The target is the 50S ribosomal protein L7ae from Ruminococcus, or possibly one domain of it. Its site consists of an exposed β-strand edge and the helices and loops on either side.

Target sequence: MNCQQKIINLMTICRKAGKLIIGFDAAKNAVSDGSACCILISEDISDNTLKKIMNISGSIPVIKTGMKCSEAELYFNRKAAVAAVCDKGFARRFGELASQIKG

Starting antibody Fv: VH: QVQLVQSGAEVKETGESLNISCKVSGNNLLFAVISWVRQMPGNGLEWMGRISLFNSKINYRPSFQGHVTISADKSTSTAYLQWRSLKASDTAMYYCARQNFYRSIGTISFYGLRIWGQGTMVTVSS VL: EIVMTQSPLTLPVTPGAPASISCRSSQSLRDSLGLDLLDWYLQKPGQSPQLLIYLASLRASGVPDRFSGSGSGTDFTLKISRVEAEDVGVYYCMQSLEGSDFGQGTRLEIK

Backbone model:
């Protein structure tokens, strides 16, 4: 299983645990209230949306998932360009997968 | 509130060792990236290197590699800048700053030294 | 290392007038995702540097909208639409594509 598929699988588990918040406005709120530990963005995010994400992220990391926005419908029944991870443990695992360093 | 608090001013002689610190406080400390910046008296800013607390990866400016050591203690969220043998030319203000990044699988891009420490003045007399 | 060249090195400005500072890099600062990894900083007298602009054009939190950044690739510009007395200090550009490198600084002065 490649790194992209491992990230997608982890997103599914993270959402079932109630720790993945999908959507730009919801992610912005999660950053503002301090619950967001990292932000996940789709591979095909527009340059304008990417800059908006960078502007709101503050000091938390932004991680590209490699999943296109349309692919999110297959896994989550909604298009998702942006999501917040609201758990330190999941965020660590996403960071490890993105850097290809085993935790 | 994210803050960077540096250790106090140092007055040293050439040949002595020195370790100065930069403590990171606030949220999201797992992913902190800390850069060190030198400013010699009357001169501009000079990037020395950075350390990622997540995986302890260090990037040095080549001119500083071997002269200084950058390190961190994850348990205290503290970054360090160390000299084994100070030179008079090490007299400078030293800043730490927290750097933002974003990454894709296998790549990382750094931007924005967003939060700066107050600076540590180091004076080395011959 | 990437050479960062600022001009002018000293910029005297009448209060209320616009100011423009140029920064050129020896190679493109565009990363693999199409973002220009170029920042602008201000160091006011006696203070730590502060971030003004990142990713070439995005203003940092709390930075007035009279500051704007533009450019791409190797040529970048910081503009102040109306200089105020509190803007006095030294302005630096910095690249972060390969390590990091600051420009030599531009001292903005009120005349």
């Amino acid at each position: 299983m490649n790194c992209q598929q491992k990230i997608i699988n982890l997103m599914t588990i993270c959402r079932k645990a109630g720790k993945l918040i999908i959507g730009f406005d919801a992610a912005k709120n999660a950053v503002s209230d301090g619950s967001a530990c990292c932000i996940l963005i789709s591979e095909d995010i527009s340059d304008n949306t990417l800059k908006k994400i960078m502007n709101i992220s503050g000091s938390i990391p932004v991680i590209k998932t490699g999943m296109k926005c349309s692919e999110a419908e297959l896994y989550f029944n909604r298009k998702a360009a942006v999501a917040a991870v609201c758990d330190k443990g999941f965020a660590r695992r996403f960071g490890e997968l993105a850097s290809q360093i085993k935790g | 509130q994210v803050q960077l608090v540096q250790s106090g001013a140092e007055v040293k002689e050439t040949g002595e060792s020195l370790n100065i610190s930069c403590k990171v406080s606030g949220n999201n400390l797992l992913f902190a990236v800390i850069s060190w910046v030198r400013q010699m008296p009357g001169n501009g800013l000079e990037w020395m290197g950075r350390i990622s607390l997540f995986n302890s990866k260090i990037n040095y400016r080549p001119s500083f590699q071997g002269h200084v050591t950058i390190s961190a203690d994850k348990s205290t969220s503290t970054a360090y800048l160390q000299w084994r043998s100070l030179k008079a030319s090490d007299t400078a203000m030293y800043y730490c700053a927290r750097q933002n990044f974003y990454r894709s699988i296998g790549t990382i891009s750094f931007y924005g030294l967003r939060i700066w420490g107050q600076g540590t003045m180091v004076t080395v007399s011959s | 290392e990437i050479v960062m060249t600022q001009s002018p090195l000293t910029l005297p400005v009448t209060p209320g007038a616009p100011a423009s500072i140029s920064c050129r890099s020896s190679q493109s600062l565009r990363d693999s995702l199409g973002l220009d990894l170029l920042d602008w900083y201000l160091q006011k007298p006696g203070q730590s540097p502060q971030l003004l602009i990142y990713l070439a054009s995005l203003r940092a939190s709390g930075v007035p909208d009279r500051f704007s950044g533009s450019g791409s690739g190797t040529d970048f510009t910081l503009k102040i639409s109306r200089v105020e007395a509190e803007d006095v200090g030294v302005y630096y550009c910095m690249q972060s594509l390969e390590g990091s490198d600051f420009g030599q600084g531009t001292r903005l002065e009120i005349k």

Residues are numbered sequentially along each chain, not by an antibody scheme. Binder residues carry the prefix VH or VL, and unprefixed residues belong to the target. Every structure and outcome reflects a prediction model's assessment of the interface rather than a laboratory measurement.

In the starting design, CDR-H3 lies against the strand at V62 to K64. CDR-H1 and CDR-H2 meet the helix around A91 to E96, while VL faces the helix around L50 to N55.

Trial 1 tests VH F31W + VH G106E + VL R59S. With these introduced, predicted affinity falls sharply. Beforehand, VH F31 rests against P61, A91 and G95, VH G106 shares a backbone hydrogen bond with A98, and VL R59 grazes N55. The variant cannot be placed reliably on the target, so its contacts are unknown, and no single substitution can be blamed.

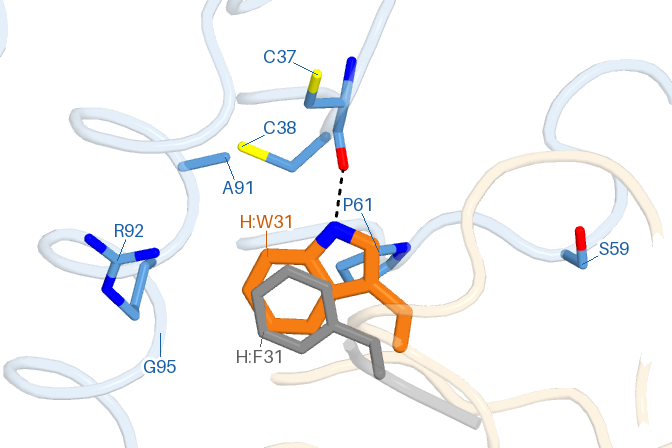
VH F31W, with the old side chain in gray, the new one in orange and target residues including P61, A91 and G95 in blue. The close-ups each come from a single predicted structure, whose polar contacts are dashed; the description keeps to bonds found in a majority of the models.

In trial 2, VH F101L + VH R114K + VL L35K makes the modelled interaction much weaker than in the best design so far. Originally, VH F101 covers P61, VH R114 brushes M54 and G58, and VL L35 lies against L50 and K51. No dependable pose emerges for the variant. A lysine beside K51 could cause charge repulsion, although the accompanying substitutions may also contribute.

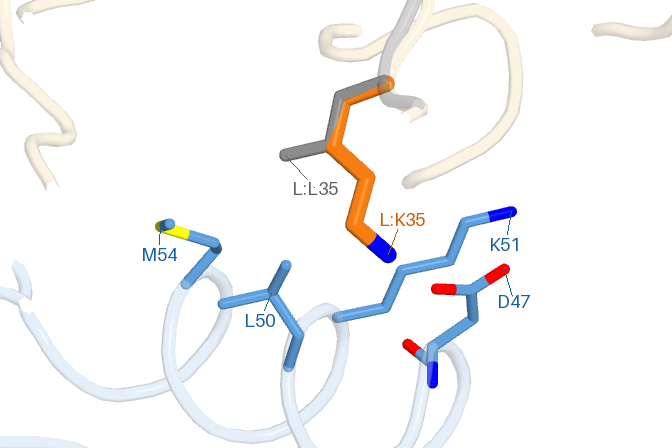
VL L35K, overlaid on the earlier pose, near D47, L50, K51 and M54.

In trial 3, predicted binding by the VL Y54P variant trails that of the best design so far. This framework tyrosine contacts M54 and hydrogen-bonds to N55, whereas the proline variant has no well-defined placement. Proline lacks both the aromatic ring and the hydroxyl, and may also distort the backbone leading into CDR-L2.

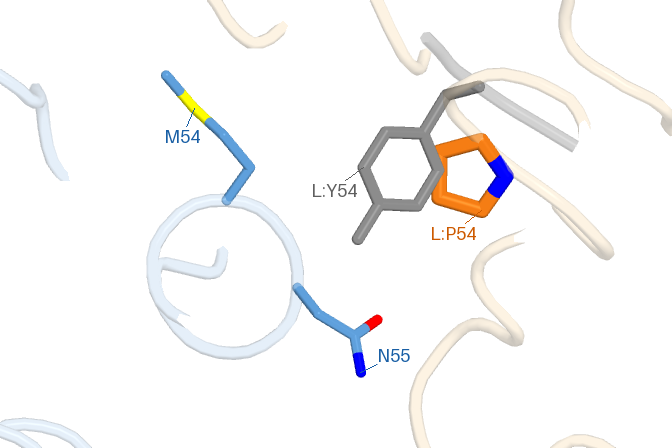
VL Y54P with target residues M54 and N55.

With VL L35S, in trial 4, computed affinity drops steeply. The leucine meets L50 and K51, but with serine the binding geometry becomes uncertain. A short polar side chain is probably a poor partner for L50 and the hydrocarbon stem of K51. Loss of nonpolar contact would also fit the lysine in trial 2.

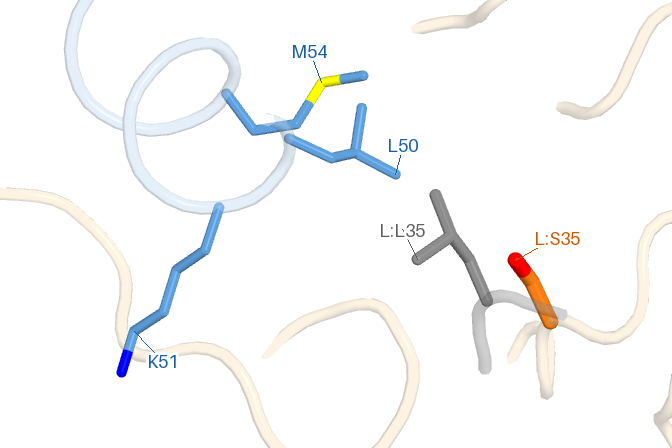
VL L35S beside L50, K51 and M54.

Trial 5 introduces VH Y102Q + VH G106D + VH R114E, and expected affinity falls greatly. The substitutions remove the ring that VH Y102 sets against M54 and V62, and put acidic groups at the A98 backbone contact and near M54 and G58. Lost packing or a disturbed CDR-H3 could be responsible, but the variant yields no trustworthy contacts to distinguish them.

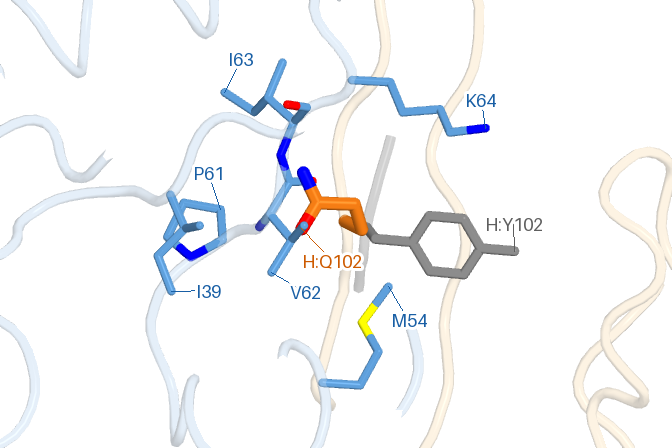
VH Y102Q, superimposed on the earlier pose, with M54, P61, V62 and K64.

In trial 6, VH N28V makes the predicted interaction far weaker. The asparagine hydrogen-bonds to the backbone of S59 and touches I60, while the valine variant has no reliable pose. Valine's side chain cannot form such a bond, which suggests that the exposed backbone here is better served by a polar partner.

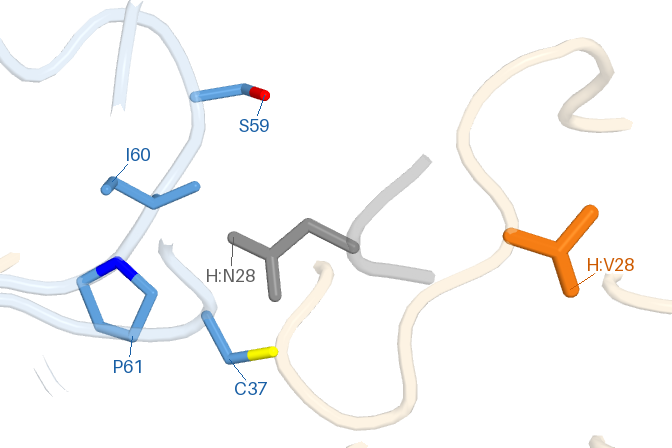
VH N28V, overlaid on the earlier pose, near C37, S59, I60 and P61.

In trial 7, modelled binding by the VH G106A variant lags far behind that of the best design so far. Glycine pairs its backbone with that of A98, and adding just a methyl group leaves the complex poorly defined. The loop may need either the close approach or the backbone angles that glycine allows, which could also bear on trials 1 and 5.

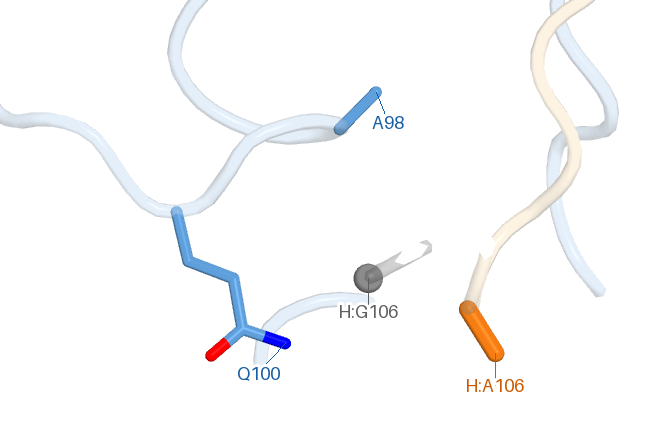
VH G106A, placed on the earlier pose, with A98 and Q100.

With VL Y54R, in trial 8, predicted affinity falls. Whether arginine replaces the tyrosine's contacts with M54 and N55 is unclear, because the variant's placement is uncertain. Arginine can donate hydrogen bonds but, like proline, has no aromatic ring, so the ring's fit against M54 may be what both lack.

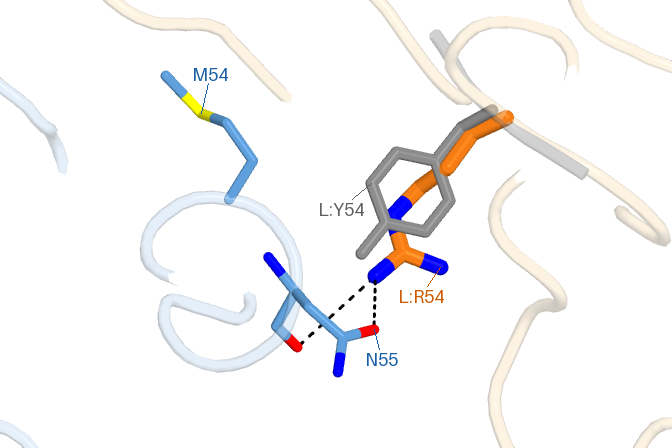
VL Y54R beside M54 and N55.

Trial 9 introduces VH N28T + VH F54L + VL L58H, and computed affinity declines sharply. In the parent, VH N28 engages S59 and I60, VH F54 spans R92, G95 and E96, and VL L58 meets K51. The new contacts cannot be established. Trial 6 makes loss of the asparagine a plausible cause, but threonine is not tested alone.

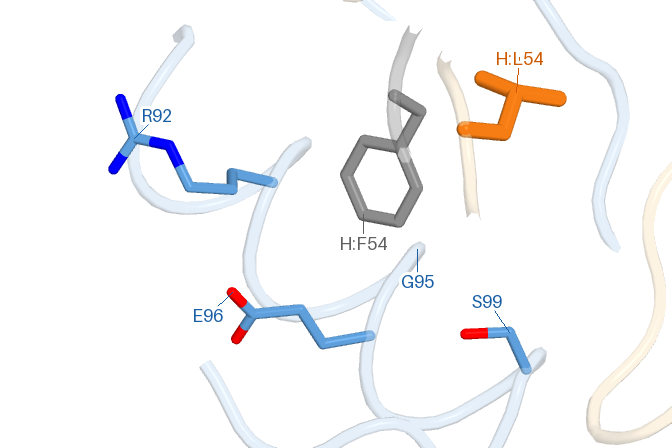
VH F54L, overlaid on the earlier pose, with R92, G95, E96 and S99.

In trial 10, VH F101M + VH Y102F + VL Y54S weakens the modelled interaction. The original aromatic residues together cover P61, V62, M54 and N55, and the variant has no clear binding arrangement. The outcome agrees with the other replacements of VL Y54, although the effects of the VH substitutions cannot be separated out.

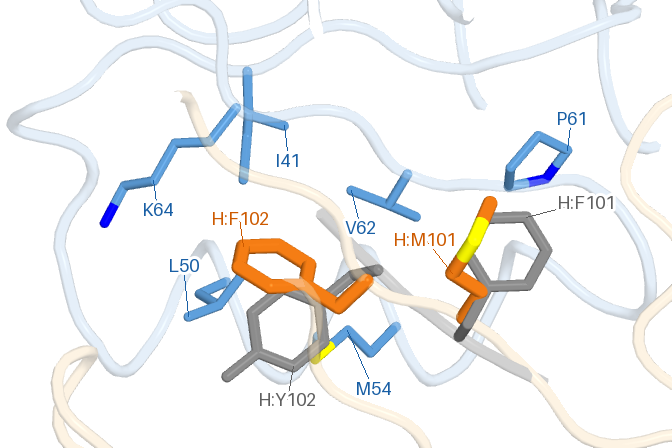
VH F101M + VH Y102F with target residues including M54, P61 and V62.

In trial 11, expected binding by the VL L58Y variant falls far short of that of the best design so far. Leucine leans on K51, whereas tyrosine gives no dependable pose. Its larger, rigid ring may fit poorly against this helix, as might the histidine ring in trial 9.

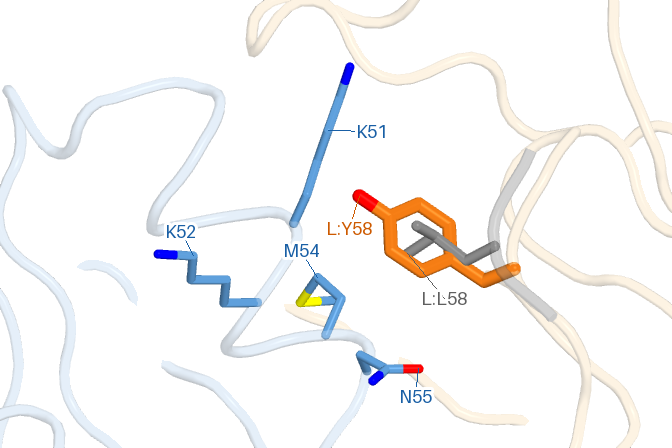
VL L58Y near K51, K52, M54 and N55.

With VL S100V, in trial 12, predicted affinity rises. Neither serine nor valine makes a persistent target contact from this CDR-L3 position. Elsewhere, VH L30 gains contact with A91, and VH R103 gains a hydrogen bond to the backbone of A98. The effect is presumably indirect, and the contacts do not reveal its mechanism. This variant replaces the starting design as the best design so far.

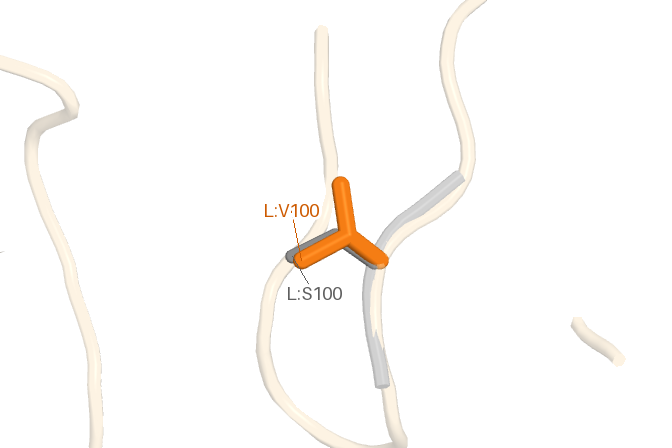
VL S100V, with no target residue close enough to be drawn.

Trial 13 adds VH G106L + VH Y111R + VL R59D to that design, and modelled affinity drops steeply. The previous residues provide a backbone bond to A98, packing against M54 and a glancing contact with N55, respectively. The variant cannot be positioned with confidence. Given trial 7, losing the glycine could be enough to explain the result.

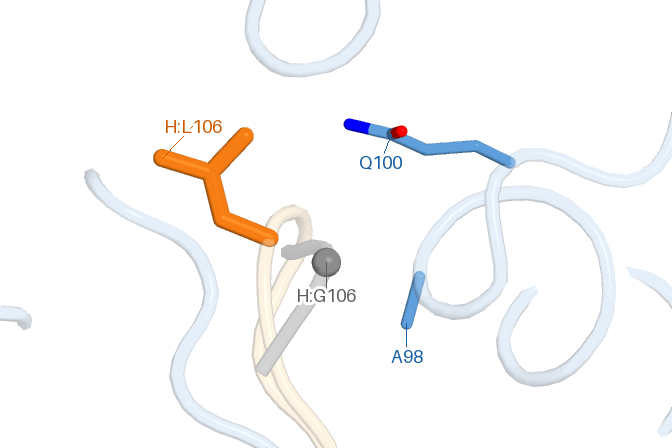
VH G106L, superimposed on the earlier pose, near A98 and Q100.

In trial 14, VH R103I makes the predicted interaction much stronger than in the best design so far. Isoleucine keeps the backbone hydrogen bonds with V62 and K64 and the packing against I63, A98 and S99, giving up arginine's bond to the A98 backbone. A nonpolar, β-branched side chain probably suits both this largely hydrophobic patch and the extended conformation needed for strand pairing.

Elsewhere, VL L55 gains a backbone hydrogen bond to K51 and VL L58 reaches M54 and N55, while VH I105 loses contact with C3 and VL Y54 loses its bond to N55. VH R103I is carried forward with VL S100V.

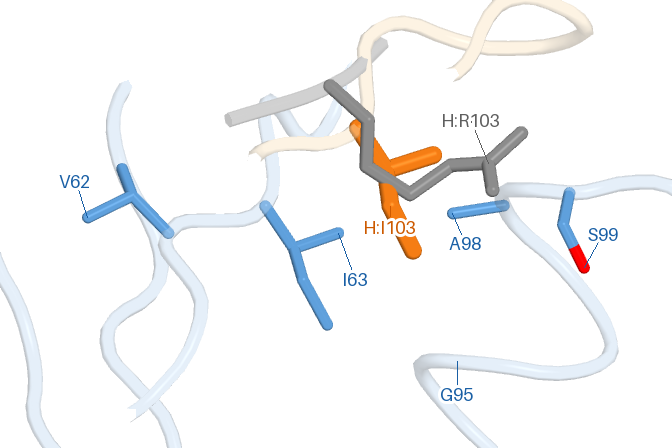
VH R103I among V62, I63, G95, A98 and S99.

In trial 15, computed binding by the VH F31L variant trails that of the best design so far. Leucine retains contact with P61 and A91 and adds R92, and VH R114 now touches S59. However, VH L30 loses A91, VH F54 loses E96, and VL L55 loses its bond to K51. The broader phenylalanine ring may seat the surrounding interface better, and it is retained.

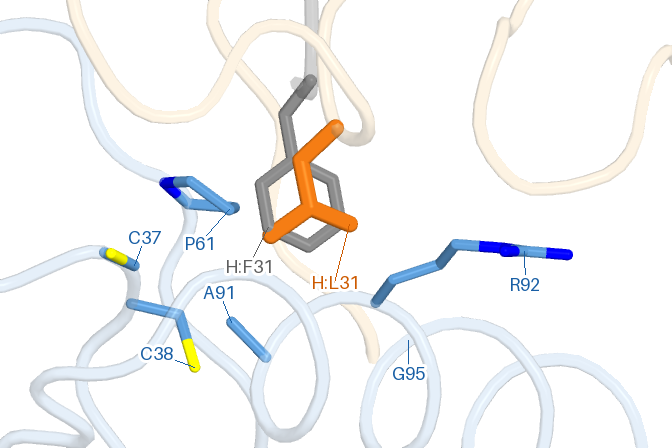
VH F31L with target residues including P61, A91 and R92.

With VH L30F + VH F54L + VH S104V, in trial 16, predicted affinity rises. VH F30 keeps the leucine's contacts with K88, A91 and R92. VH L54 holds G95 and E96 but loses I101, and VH V104 meets K64 as the serine did. Nearby, VH N28 now touches C37 and hydrogen-bonds to its backbone, and VH F31 reaches C38.

Phenylalanine may cover the hydrocarbon stems of K88 and R92 more fully, and valine may favor strand pairing, but no contribution is isolated. The presence of VH F54L here shows that it is tolerated in at least this setting, despite trial 9. All three substitutions are carried forward.

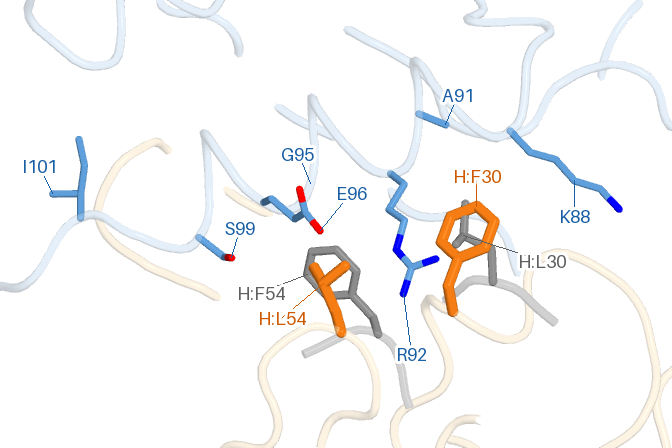
VH L30F + VH F54L with target residues including K88, A91, R92, G95 and E96.

Trial 17 introduces VH Y111W, and expected affinity falls sharply. Tryptophan contacts M54 just as tyrosine does, but VH R114 loses a hydrogen bond to the backbone of G58. The bulkier ring may displace the base of CDR-H3, although the contacts alone hardly explain so large an effect. The substitution is not kept.

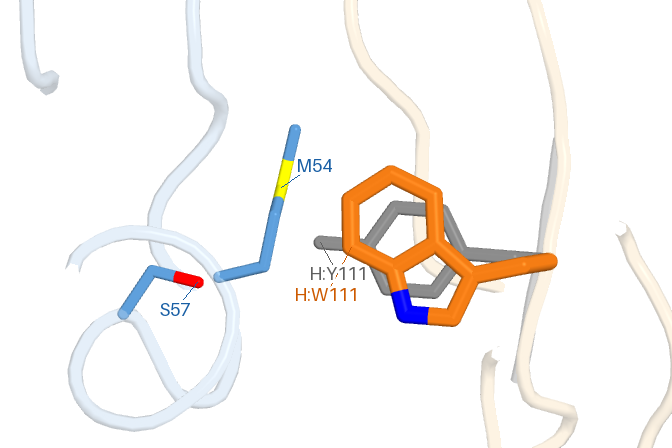
VH Y111W beside M54 and S57.

The best design overall is that of trial 16, carrying VH L30F + VH F54L + VH R103I + VH S104V + VL S100V. It is predicted to bind far better than the starting design, and its interface is modelled with confidence.

Final sequences: VH: QVQLVQSGAEVKETGESLNISCKVSGNNLFFAVISWVRQMPGNGLEWMGRISLLNSKINYRPSFQGHVTISADKSTSTAYLQWRSLKASDTAMYYCARQNFYIVIGTISFYGLRIWGQGTMVTVSS VL: EIVMTQSPLTLPVTPGAPASISCRSSQSLRDSLGLDLLDWYLQKPGQSPQLLIYLASLRASGVPDRFSGSGSGTDFTLKISRVEAEDVGVYYCMQSLEGVDFGQGTRLEIK

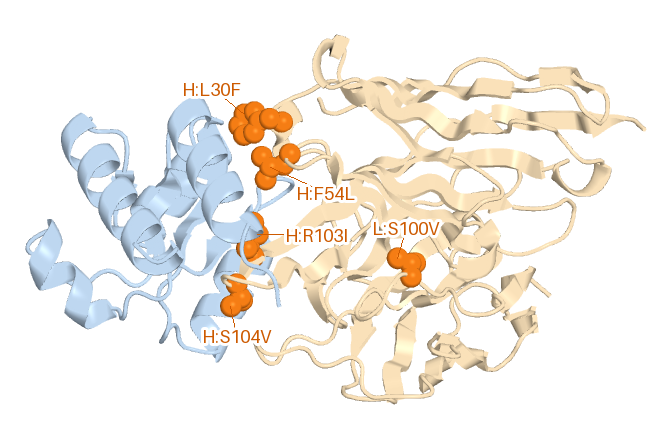
The final complex, with the target in pale blue, the binder in pale orange and side chains that differ from the start as orange spheres.

The predictions favor a binder whose CDR-H3 pairs its backbone with V62 and K64 and surrounds that pairing with nonpolar side chains. The clearest preference is for isoleucine over arginine at VH 103, against I63, A98 and S99. Alongside it, VH V104 meets K64, VH I105 reaches C3, Q4 and I7, and the rings of VH F101, VH Y102 and VH Y111 cover P61, V62 and M54.

On one flank, the favored residues are phenylalanine at VH 31, over P61 and A91, and asparagine at VH 28, where it can bond to target backbone. VH F30, VH L54 and VH V104 are supported only as a set. On the other flank, the helix bearing L50 to N55 is best matched by leucines at VL 35 and VL 58 and tyrosine at VL 54. Valine at VL 100 helps without steady target contact.

The predictions argue against replacing VH G106, even though its bond to A98 is not among the final contacts. They also disfavor polar residues at VL 35, loss of the amide at VH 28, and loss of the ring at VH 31 or VL 54. Added bulk is no general remedy, since tyrosine at VL 58 and tryptophan at VH 111 each greatly weaken predicted binding.